User: The target is a bacterial carrier domain-containing protein, possibly just one domain of it.

Target sequence: MNIDAFVLQFVQIFGEEQNNQALINASEDTRLFGEHLDSMGIVFLVTDLESQIFEEFGLDITLADERAMSQKTSPFRSVKTLASYVEILITESKAGK

Starting minibinder: SIEEEKAILRKLFDGLFKQAKKVYRMMEAGDLPRDKLNAILSEAKALYADFQSHPFQVVNSDDENARELHRTVKRLAEELISMVEEALAQ

What is the site like?

Advisor: It includes a largely hydrophobic helical stretch of the target, from Ser39 to Glu50, along with Phe33, Asp38 and residues from Ala64 to Arg77. The binder meets it with helices 1 and 3. All structures and binding effects here are computed, not measured.

User: How does a mutant with glutamine in place of the binder's Arg25 stack up against the start?

Advisor: Roughly level in predicted binding, so the start remains the baseline. On helix 1, arginine rests against target Thr47. Glutamine only grazes it, but binder Lys21 picks up that contact, perhaps compensating.

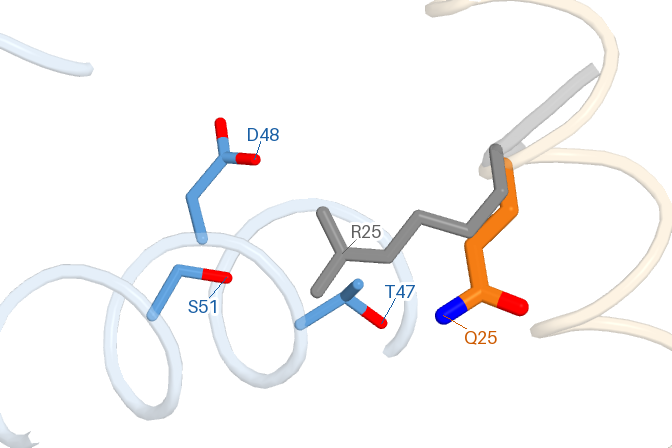
Glutamine (orange) in place of Arg25 (gray), with target Thr47, Asp48 and Ser51 in blue. The close-ups each come from a single predicted structure, whose polar contacts are dashed; the text counts only contacts that most of the models share.

User: Would tryptophan in place of Ala20 improve the binder?

Advisor: No, a large predicted setback. This helix 1 alanine nestles against target Met40 and Val43. The mutant cannot be placed reliably, which suggests there is no room for an indole ring.

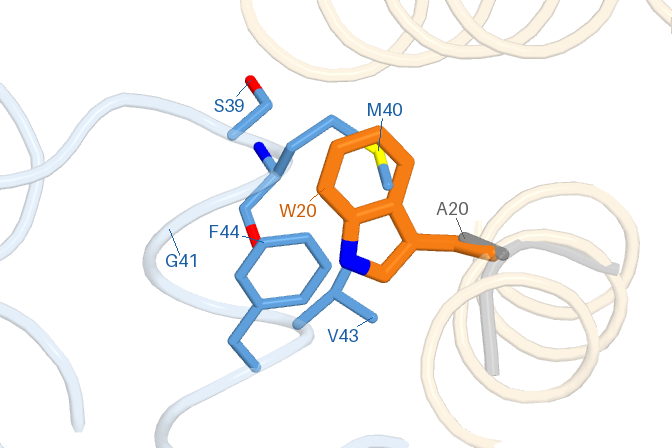
Tryptophan in place of Ala20, overlaid on the baseline pose near target Met40 and Val43.

User: Is binding stronger with glutamate in place of Arg75 and leucine in place of Glu79?

Advisor: Yes, it is predicted to be stronger, and this becomes the baseline. On helix 3, Glu75 hydrogen-bonds to target Ser39, which arginine hardly reached. Leu79 gives up hydrogen bonds to the target backbone but lies against target Asp38 and Met40, removing a negative charge beside that aspartate. Either substitution could be responsible.

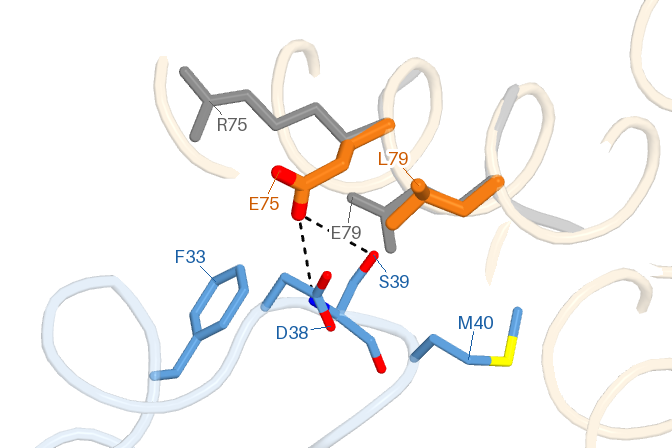
Glutamate in place of Arg75 and leucine in place of Glu79, near target Asp38, Ser39 and Met40.

User: Is phenylalanine in place of Glu75 better, worse or the same?

Advisor: Worse, by prediction. The ring only brushes target Ser39 and cannot make glutamate's hydrogen bonds, which probably explains the loss.

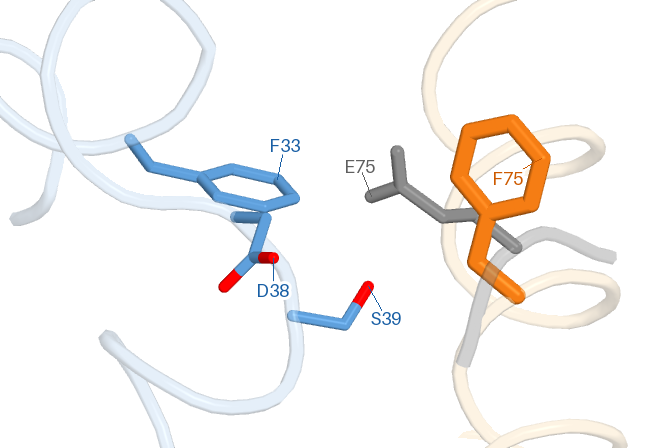
Phenylalanine in place of Glu75, near target Phe33, Asp38 and Ser39.

User: How does leucine in place of Lys21 compare with the baseline?

Advisor: Far behind in modelled binding. From helix 1, lysine lies along target Thr47 and forms a salt bridge with target Glu50. Leucine yields no trustworthy pose, so that charge pair may be an anchor.

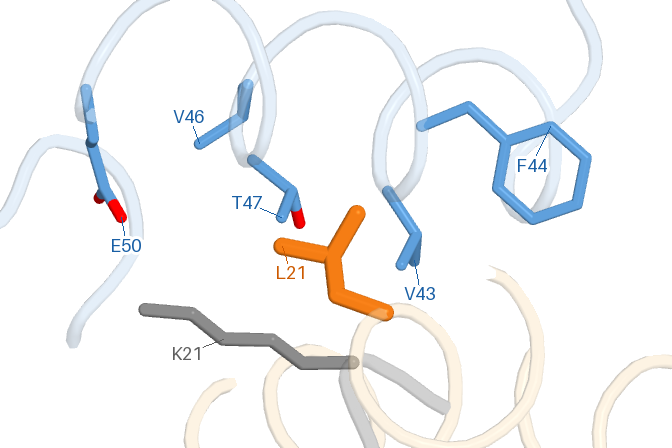
Leucine in place of Lys21, overlaid on the baseline pose near target Thr47 and Glu50.

User: Would arginine in place of Glu75, with proline in place of Leu79, be an improvement?

Advisor: No, it is predicted to be a lateral change. Arg75 hydrogen-bonds to target Ser39 through its backbone and reaches target Met69 and Gln71, while proline loses most of leucine's packing. These effects may cancel.

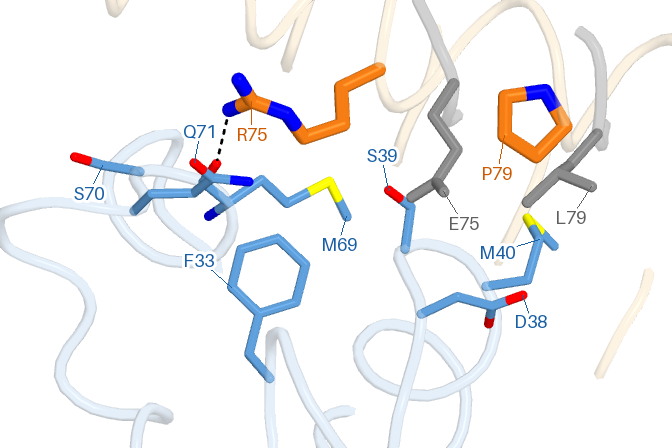
Arginine in place of Glu75 and proline in place of Leu79, near target Ser39, Met40, Met69 and Gln71.

User: Do alanine in place of Thr72 and tyrosine in place of Leu80 make a stronger binder?

Advisor: No, it is predicted to be far weaker. On helix 3, position 72 loses most of its contact with target Phe33, as does position 80 with target Met40. Binder Tyr24 also loses its hydrogen bond to target Asp48. Neither substitution can be blamed alone.

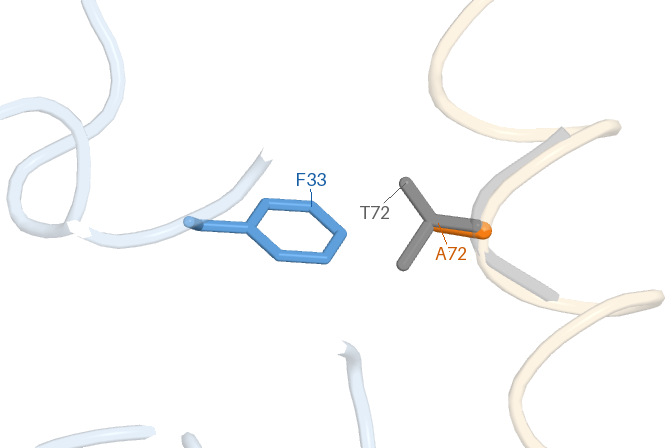
Alanine in place of Thr72, near target Phe33.

User: Is leucine in place of Arg25 better, worse or the same?

Advisor: Better in the predictions, so it joins the baseline. Leucine keeps the contact with target Thr47 but drops the hydrogen bond that arginine makes to target Ser51 in this background. Since glutamine brings no gain, a nonpolar neighbour may suit the threonine's methyl group.

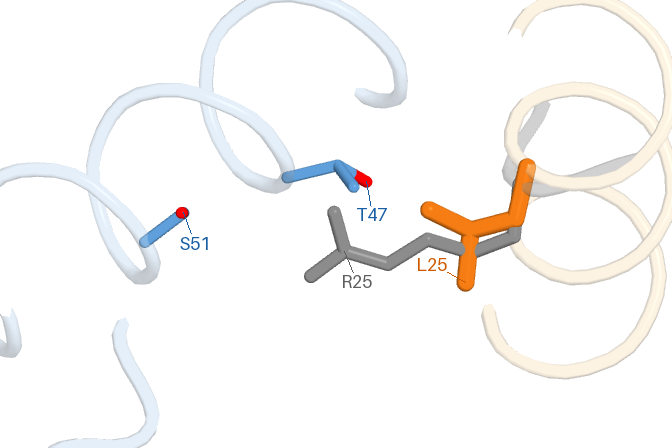
Leucine in place of Arg25, near target Thr47 and Ser51.

User: How does isoleucine in place of Phe17, with valine in place of Met83, stack up?

Advisor: Far behind the baseline, as computed. On helix 1, isoleucine still meets target Val43 and Ala64 but loses target Val46. On helix 3, valine retains methionine's contact with target Met40. The missing ring is a plausible cause, though the pair does not isolate it.

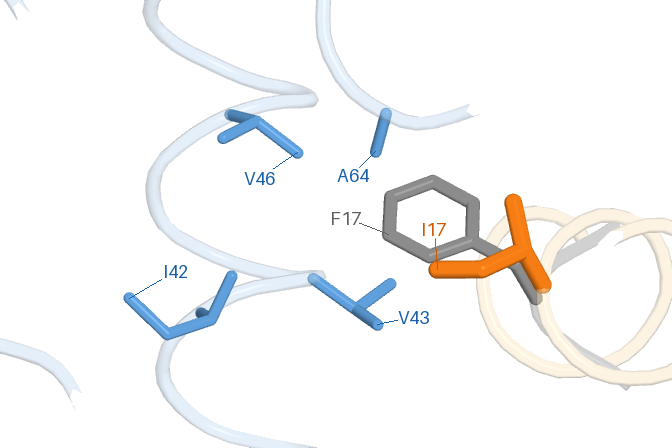
Isoleucine in place of Phe17, near target Val43, Val46 and Ala64.

User: Would switching to isoleucine in place of Leu76 help?

Advisor: No, a large setback is predicted. This helix 3 leucine sits against target Ser39, Met40 and Val43. Isoleucine keeps only the serine, and binder Glu75 loses its hydrogen bond to that serine's backbone. Branching nearer the main chain probably fits poorly here.

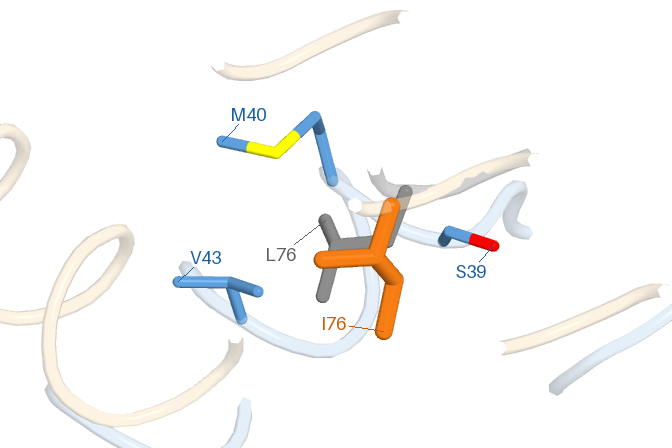
Isoleucine in place of Leu76, near target Ser39, Met40 and Val43.

User: Is the mutant with histidine in place of Arg10 and valine in place of Leu80 stronger?

Advisor: No, its expected binding is much weaker. From helix 1, arginine spans target Glu66, Met69 and Ser70, whereas histidine just grazes the glutamate. Valine loses leucine's faint contact with target Met40. Shorter reach at either position could contribute.

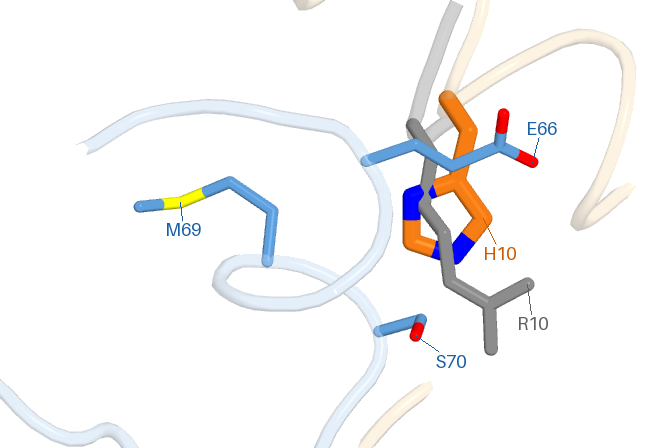
Histidine in place of Arg10, near target Glu66, Met69 and Ser70.

User: Does phenylalanine in place of Thr72 come out better, worse or the same?

Advisor: Far better in predicted binding, making it the new baseline. Threonine meets only target Phe33, while the ring also reaches target Ser39 and Ile42. It likely fills a partly hydrophobic space that a small side chain leaves open.

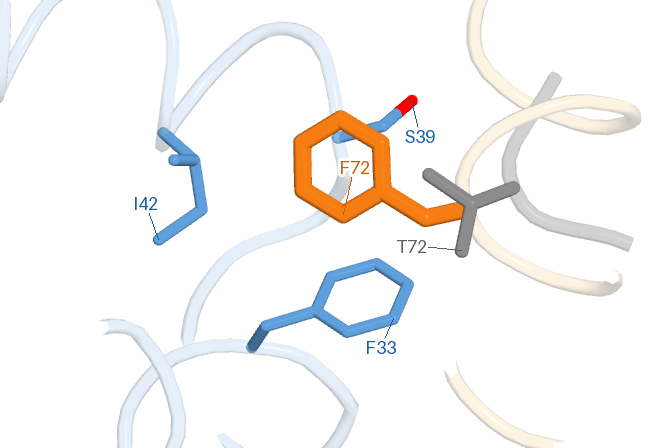
Phenylalanine in place of Thr72, near target Phe33, Ser39 and Ile42.

User: Where does tyrosine in place of Arg10 stand against that baseline?

Advisor: Behind it, by prediction. Tyrosine still covers target Glu66, Met69 and Ser70 but lacks arginine's hydrogen bond to the serine. Losing that bond, or the positive charge near the glutamate, may be the cost.

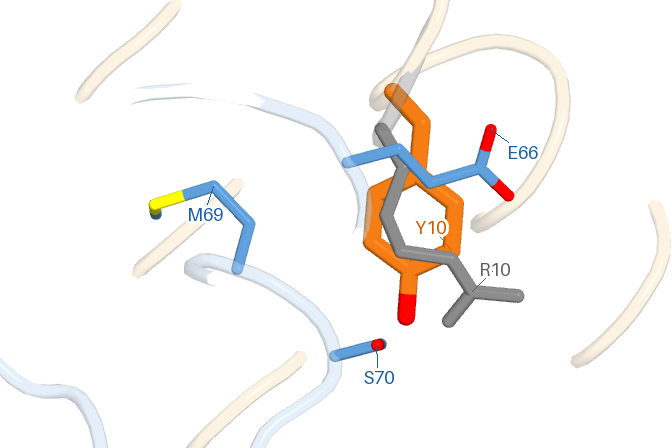
Tyrosine in place of Arg10, near target Glu66, Met69 and Ser70.

User: Would leucine in place of Arg71 improve things?

Advisor: No, the prediction is a sideways move. Both side chains lean on target Phe33 from helix 3, so this contact seems not to need a charge.

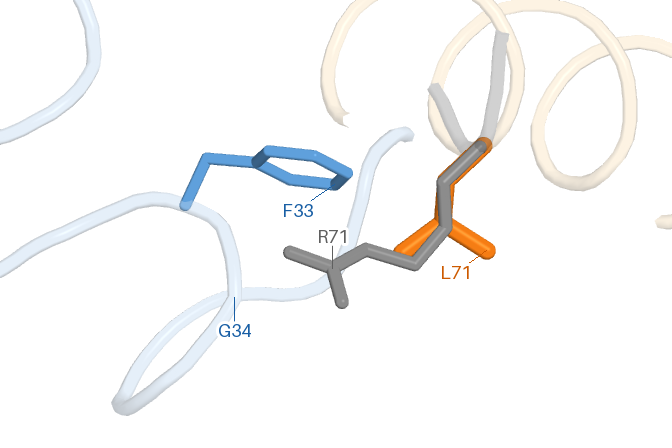
Leucine in place of Arg71, near target Phe33 and Gly34.

User: Does asparagine in place of Asp14 bind more strongly?

Advisor: No, modelled binding is equivalent. On helix 1, asparagine keeps the contact with target Glu66 and removes a like charge beside it. That repulsion apparently costs little.

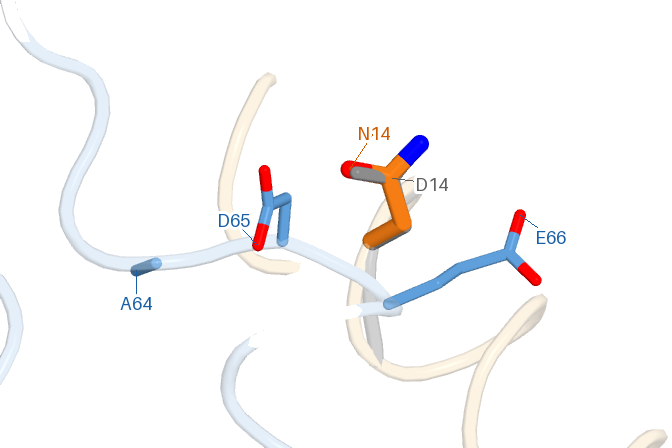
Asparagine in place of Asp14, near target Ala64, Asp65 and Glu66.

User: Is glutamate in place of Arg71 better, worse or the same?

Advisor: About the same, as computed. Glutamate rests on target Phe33 as arginine does, again suggesting that charge matters little here.

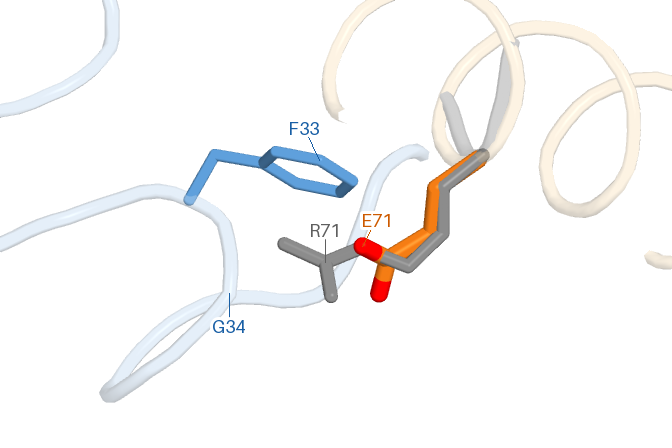
Glutamate in place of Arg71, near target Phe33 and Gly34.

User: How does lysine in place of Glu28, together with glutamate in place of Arg71, compare?

Advisor: Roughly level in predicted binding. On helix 1, lysine turns a like-charge pairing with target Asp48 into a salt bridge, while position 71 stays against target Phe33. The contacts do not explain why the bridge brings no gain.

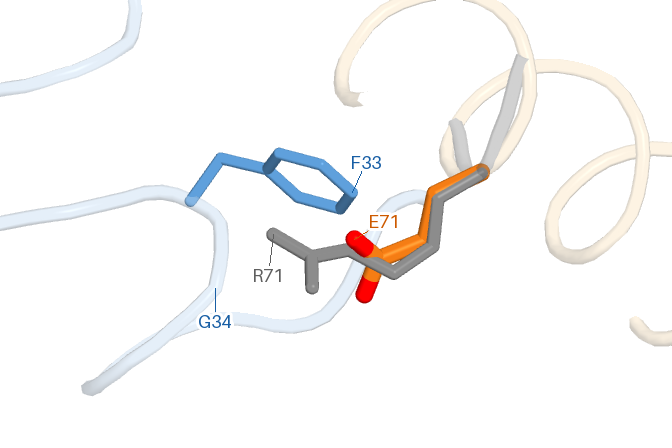
Glutamate in place of Arg71 in the double mutant, near target Phe33 and Gly34.

User: Which design is best overall?

Advisor: The one with leucine in place of Arg25, phenylalanine in place of Thr72, glutamate in place of Arg75 and leucine in place of Glu79. Its predicted binding is far better than the start's, and its interface is modelled with confidence.

Final sequence: SIEEEKAILRKLFDGLFKQAKKVYLMMEAGDLPRDKLNAILSEAKALYADFQSHPFQVVNSDDENARELHRFVKELAELLISMVEEALAQ

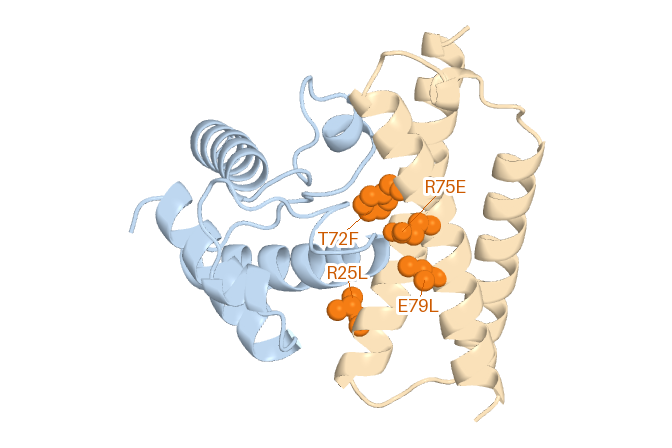
The final complex, with the target pale blue, the binder pale orange and the substituted side chains as orange spheres.

User: What does this target want from a binder?

Advisor: The predictions favor a closely fitted hydrophobic core: an aromatic ring at binder position 72 against target Phe33 and Ile42, with leucine at 76 and a small residue at 20 against target Met40 and Val43. Leucine suits binder position 25, and Phe17 is probably worth keeping.

Around that core, they favor binder Lys21 paired with target Glu50, binder Arg10 reaching target Ser70, and a residue at 75 that hydrogen-bonds to target Ser39. An uncharged residue at binder position 79 may also help beside target Asp38.

They disfavor great bulk at binder position 20, isoleucine at 76, leucine at 21 and aromatic replacements at 10 or 75. Changing the charge at 14, 28 or 71 makes little predicted difference.